# Reading a minibinder interface on a cupin domain, one substitution at a time

An arginine stands out among the loops of this site, offering a positive charge beside a patch of leucine, tryptophan and phenylalanine. It belongs to the target, a cupin domain protein from Planctomycetes bacterium Poly30. Every structure and binding effect here is predicted by computer, and none is measured.

Target: MSHFVPESISLSAKLDLVQSLWTPHRIARFDGHQMLLARLRGDFVWHQHDGHDEVFLPLSGSLIVEFEGAEGDTVTEVRVGPGEVLVVPAGTRHRPRTADGSEVTVMLIDPLDVQHTGGVRDELTVDEFPEI

Starting binder, 86 residues: DEALEEILLEAYEIAESLLADPEGLSQSDVDTLEGTLYYLKVQLARSSPELKREFGNVGASGSMSPEDAEAALKKAAEIAERARSQ

Here is the predicted structure of the unmutated complex.
Amino acid sequence: MSHFVPESISLSAKLDLVQSLWTPHRIARFDGHQMLLARLRGDFVWHQHDGHDEVFLPLSGSLIVEFEGAEGDTVTEVRVGPGEVLVVPAGTRHRPRTADGSEVTVMLIDPLDVQHTGGVRDELTVDEFPEI
Amino acid sequence: DEALEEILLEAYEIAESLLADPEGLSQSDVDTLEGTLYYLKVQLARSSPELKREFGNVGASGSMSPEDAEAALKKAAEIAERARSQ
């Protein structure tokens, strides 16, 4: 067996390769999970992740994540910045946005999609994050 | 779901049309529409093989409910109205 020594990953170097907004790029896989980097600016859409949690780990800037408030038409905001982490539980509707049009760089951590069973692929495109 | 697909497609068409000719849009609206268009494409690519061939090549985790799709449609329409008022 060959000897292998893992190399560190420079987040700043990888972020230089992320040129579009809102499109996460995978930089690493570990234990059935993936580390993604993204550049965010503006308001995203309301959505949720059924079946898994998602980690938001801002690297620069202040991220705001909106959640449904206790009453049906209200919104609760959670601000998370560098040095902080936010875990959004499975099934929780949320909407990321940035403050005052500023840019946020963020690491996202979520599971790899491992639900495939090795069946026939009859689609022409692959539904995966770009790797960098 | 055909009803969800119709809402997503309407929102996509508005967002795509605005970004194709962004004169009159604020930078904030452009940035917002870029994220909206990206996520709508992914959701639509999941709905049919024809749309997957046209749109699919990027991943996203998660999904939009009909309520989420209606909110995205409403936001895109508000941006479009603001652009017409200039």

The binder's second helix lies along the target's Leu21 to Pro24 and Arg41 to His47. A binder loop passes the target's Glu128 and His49, and the fourth helix reaches Trp46 and Arg93. Each step modifies the current lead, the best design so far, and is compared with it. Substitutions always refer to the binder.

## Step 1: D31E and K52E

Computed binding goes down sharply. Asp31 originally rests against the target's Leu21 and forms a salt bridge with Arg41, while Lys52 skirts the target's Glu123 and Asp127. The variant cannot be placed reliably. A longer acid might misalign the bridge, or Glu52 might repel its acidic neighbours, but the effects can't be separated.

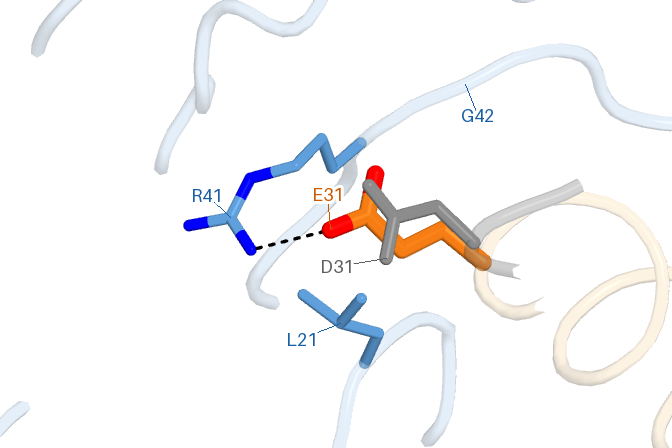
D31E beside the target's Leu21, Arg41 and Gly42, with the old side chain gray, the new one orange and target residues blue. Dashes in these pictures mark polar contacts in a single prediction; the discussion ignores those that don't recur across predictions.

## Step 2: N57H

Computed binding holds steady. The loop residue trades a glancing contact with the target's Glu128 for one with Asp127, so little seems at stake. The starting design remains the current lead.

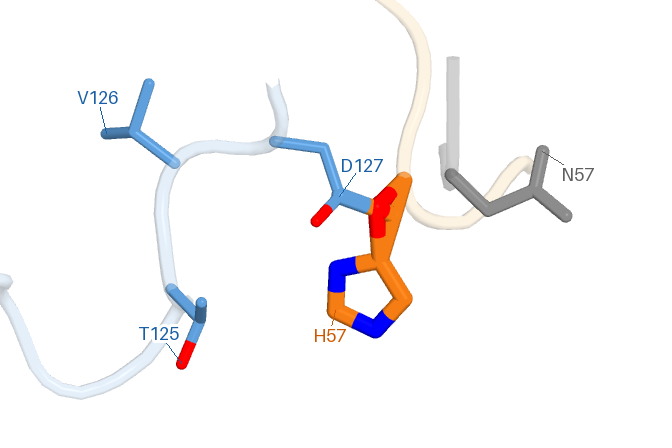
N57H with the target's Thr125, Val126 and Asp127.

## Step 3: Y39M and E70R

Computed binding goes up, and this pair enters the current lead. Tyr39 lies against the target's Phe44, Val45 and His47, and Met39 keeps Phe44 and Val45 in this model. A flexible, nonpolar chain may fit that surface more comfortably. Position 70 has no lasting target contact as either residue, though its charge reversal could still matter, so neither substitution gets sole credit.

Elsewhere, the binder's Lys52 gains a salt bridge to Asp127, while Thr32 loses its packing against Asp43 and Ser61 its hydrogen bond to Asp110.

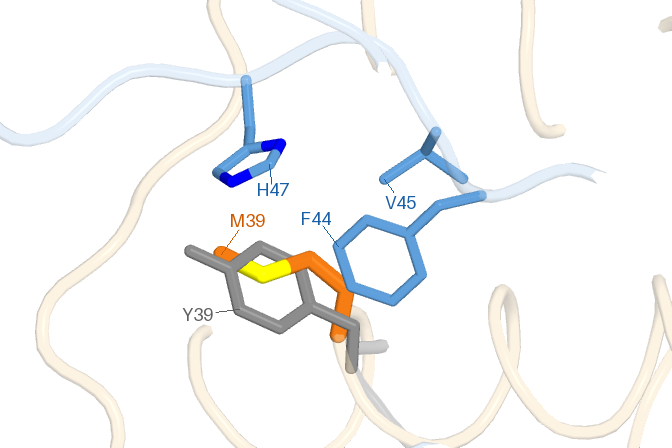
Y39M with the target's Phe44, Val45 and His47.

## Step 4: R46Q

Computed binding goes up again, so Gln46 is carried forward. The binder's Arg46, salt-bridged to Asp127 in the starting design, by now only brushes the target's Leu124. Gln46 makes no persistent contact, leaving the gain without an obvious explanation at the interface.

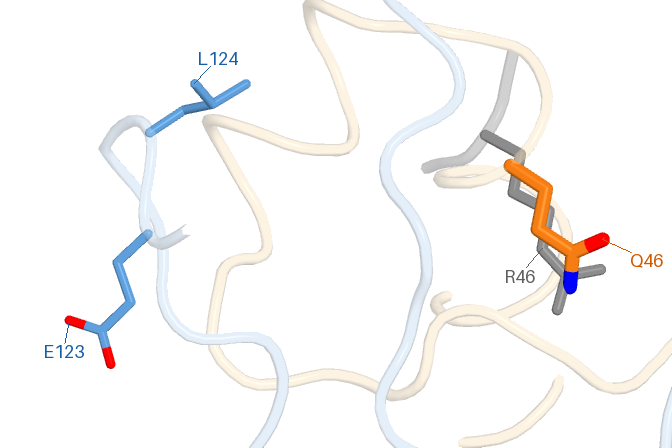
R46Q near the target's Glu123 and Leu124.

## Step 5: E34D

Shortening this acid sends computed binding down. Both versions only graze the target's Leu21 and Trp22, but the binder's Asn57, which in the current lead lies against Pro130, loses that contact. Aspartate is less comfortable in a helix than glutamate, which may be the cost.

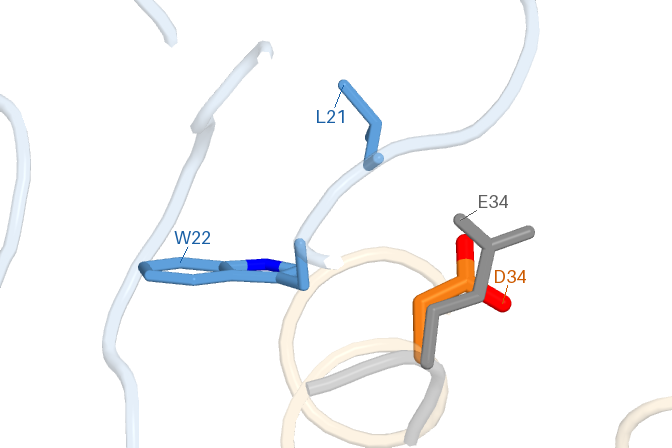
E34D beside the target's Leu21 and Trp22.

## Step 6: S28H

Computed binding stays about level, and Ser28 is retained. Where serine has no regular partner, histidine meets the target's Gly42 and hydrogen-bonds to Asp43. The binder's Thr32 also engages Asp43, while Asn57 leaves Pro130. Extra contacts need not add up to a better prediction.

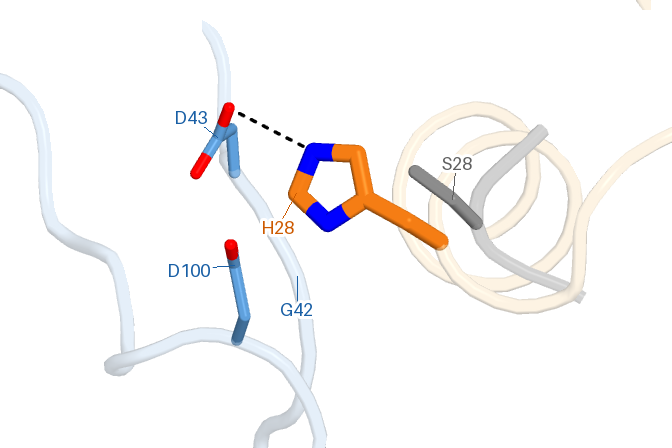
S28H with the target's Gly42, Asp43 and Asp100.

## Step 7: G62P

Here computed binding goes down steeply. The backbone of Gly62 hydrogen-bonds to the target's His49, whereas proline merely leans on it. The binder's Ser61 also loses its bonds to His49 and His52, and a new bond from Ser63 to Asp50 doesn't compensate. Proline lacks a backbone NH and restricts the chain, which probably disrupts the loop's fit.

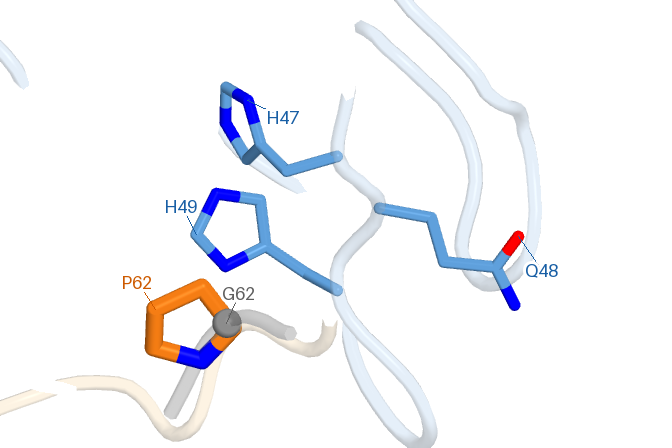
G62P against the target's His47, Gln48 and His49.

## Step 8: Q27R

There is no real change in computed binding, so Gln27 stays. The glutamine just reaches the target's Arg41, and arginine puts a like charge near it. A long chain at the interface edge can perhaps avoid serious repulsion.

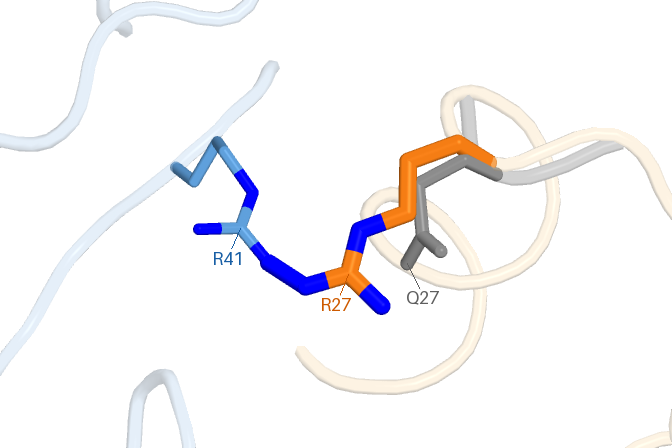
Q27R near the target's Arg41.

## Step 9: E34D and M39R

Computed binding goes far down, with no dependable bound arrangement for the variant. In the current lead, Glu34 skims the target's Leu21 and Trp22, and Met39 nestles against Phe44, Val45 and His47. E34D alone costs less, which suggests that Arg39 adds damage by bringing charge onto a largely nonpolar patch.

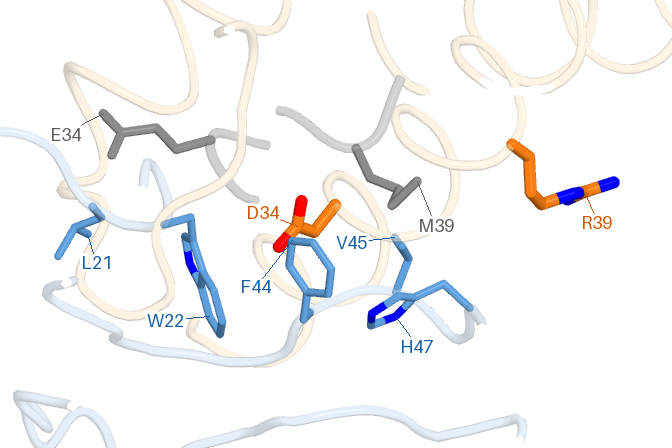
M39R and E34D, laid onto the earlier design's pose, with the target's Leu21, Trp22, Phe44, Val45 and His47.

## Step 10: D31Q and Y38N

The result is a large drop in computed binding. Gln31 cannot form Asp31's salt bridge with the target's Arg41, and Asn38 lacks the ring that Tyr38 lays across Thr23, Pro24 and Phe44. Either loss could be responsible, and the variant's placement is too uncertain to read new contacts.

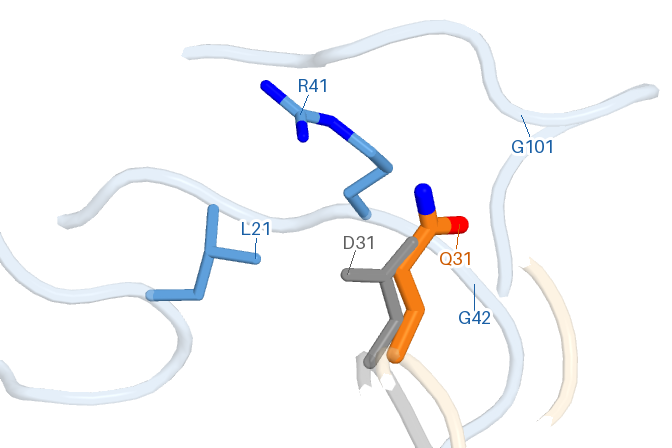
D31Q with the target's Leu21, Arg41, Gly42 and Gly101.

## Step 11: D31H and E34N

With these two, computed binding goes down heavily. His31 still touches the target's Arg41 but gives up the salt bridge and the Leu21 contact. Asn34 keeps only a faint touch on Trp22. The lost bridge is a plausible cause, though asparagine may also weaken the helix.

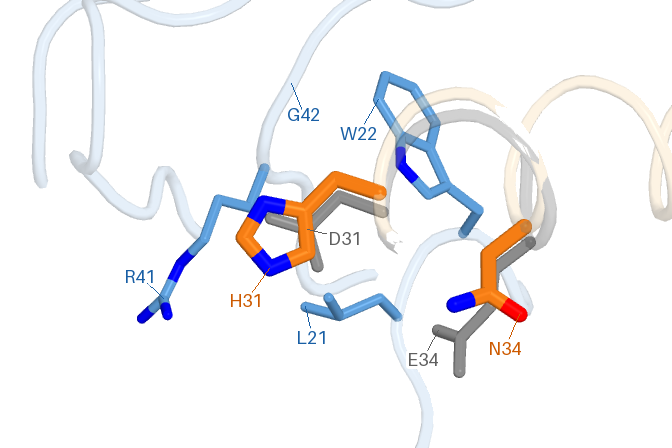
D31H and E34N with the target's Leu21, Trp22, Arg41 and Gly42.

## Step 12: A60Y

Computed binding goes down. Ala60 tucks against the target's Asp113, while tyrosine loses that contact and hardly reaches Phe129. The binder's Ser61 gains a backbone bond to His49, and Asn57 loses Pro130. The ring seems too large for the alanine's spot.

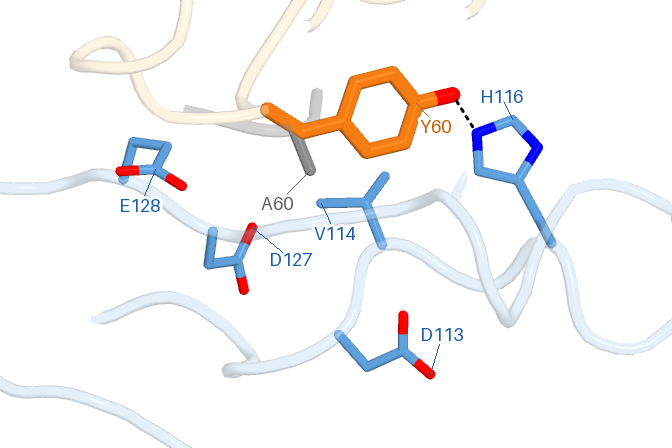
A60Y among the target's Asp113, Val114, His116, Asp127 and Glu128.

## Step 13: G35Q and A60G

This pair takes computed binding down a long way. Gly35 lightly touches the target's Trp22 and Phe44, whereas Gln35 presses on both and hydrogen-bonds to the backbone of Arg41 and Asp43. Meanwhile, the binder's Tyr38 loses Thr23, and Gly60 gives up Asp113 for faint contacts with Glu128 and Phe129. Crowding under the helix or a looser loop could each contribute.

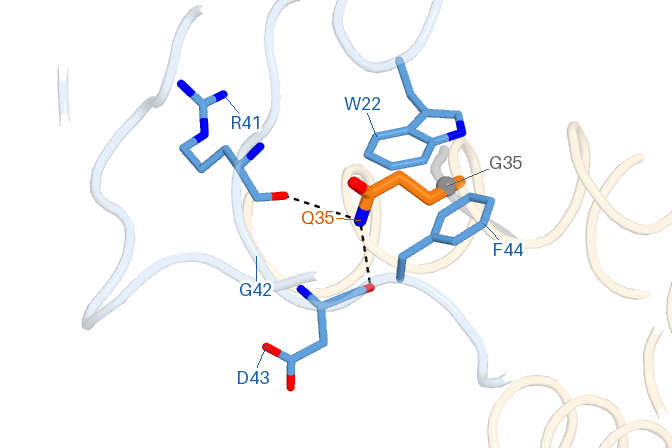
G35Q with the target's Trp22 and Arg41 through Phe44.

## Step 14: N57Y and A72V

Computed binding is essentially unchanged, and neither substitution is kept. Tyr57 trades asparagine's contacts with the target's Phe129 and Pro130 for a light touch on Asp127. Val72 meets the target's Val45 more fully than alanine, but the binder's Thr36 loses it, and Glu34 gains a bond to Leu21's backbone. Gains and losses may cancel. The Pro130 contact, missing in many weaker variants, appears dispensable here.

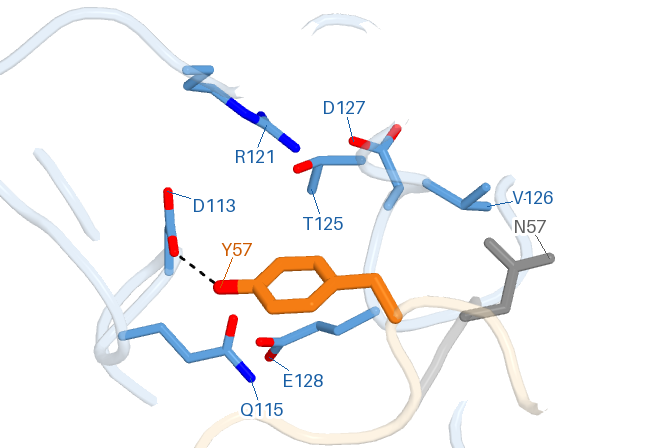
N57Y, with the old binder laid onto the new pose, near the target's Asp113, Gln115, Arg121 and Thr125 through Glu128.

## Step 15: V58A and S61D

Down goes computed binding. Asp61 preserves serine's hydrogen bonds to the target's His49 and His52 and sits closer against both. Ala58, however, loses valine's backbone pairing with Glu128. Valine favors extended backbones, so its removal may loosen the loop, though the added charge could also be at fault.

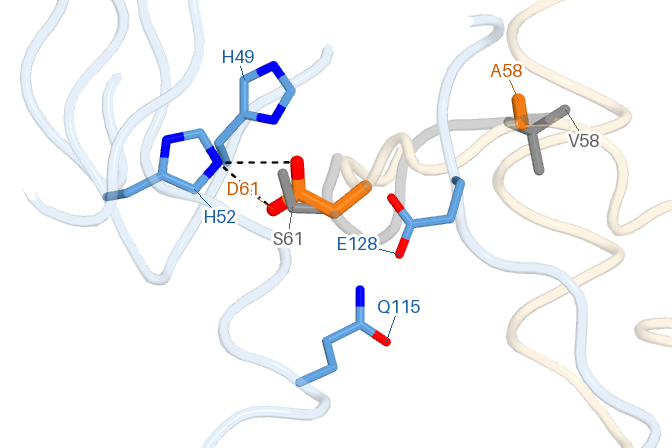
S61D and V58A with the target's His49, His52, Gln115 and Glu128.

## Step 16: D31W and G35A

Computed binding goes down by a wide margin. Trp31 spreads over the target's Arg41, Gly42 and Gly101, without the salt bridge or the Leu21 contact. Ala35 fills more space against Trp22 and Phe44 than glycine does. Lost charge pairing and crowding are both possible causes.

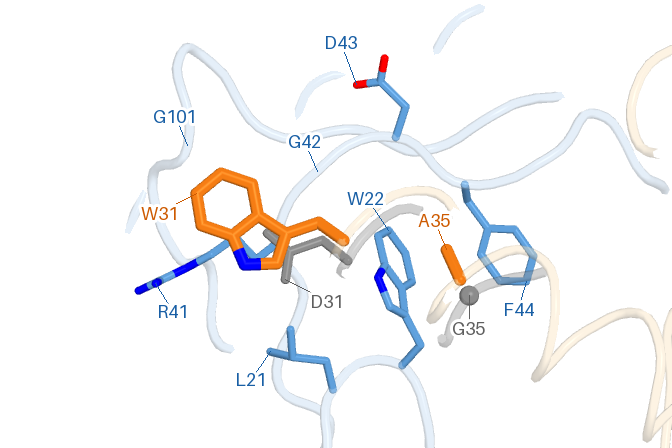
D31W and G35A with the target's Leu21, Trp22, Arg41 through Phe44, and Gly101.

## What this target wants

The best design is the one from step 4, carrying Y39M, R46Q and E70R. Its computed binding is far above the start's, and its interface is confidently predicted.

Final binder: DEALEEILLEAYEIAESLLADPEGLSQSDVDTLEGTLYMLKVQLAQSSPELKREFGNVGASGSMSPEDARAALKKAAEIAERARSQ

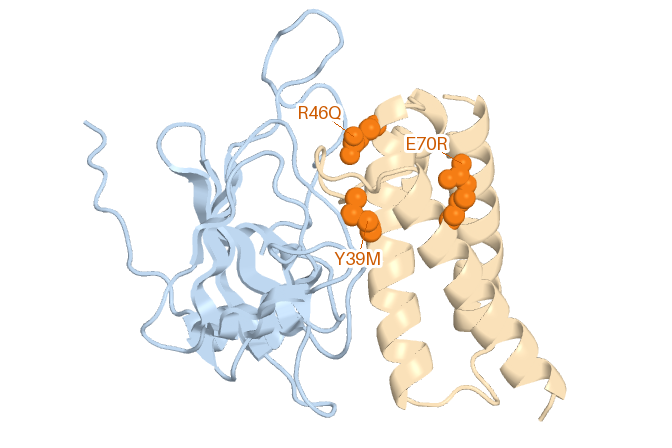
The final complex, with the target pale blue, the binder pale orange and side chains that differ from the start as orange spheres.

On the second helix, the predictions favor a short acid at binder position 31, facing the target's Arg41, and glycine at 35. Every replacement at either position fares much worse, though always alongside another substitution. Tyr38 supplies a ring for the target's Thr23, Pro24 and Phe44, and Met39 a nonpolar chain for Phe44, Val45 and His47. Glutamate is preferred over aspartate at 34, and glutamine over arginine at 46.

In the binder's loop, the predictions favor Val58 pairing with the target's Glu128 backbone, a small Ala60 against Asp113, and Ser61 and Gly62 bonding to His49. The final model also has the binder's Thr36 and Met64 on Val45, Ser63 paired with Gln48, and Asp68 against Trp46 and Arg93, all untested by substitution.

The predictions argue against proline at binder position 62, bulk at 60 and probably positive charge at 39. Positions 27, 28 and 57 tolerate the substitutions tried, with no computed gain.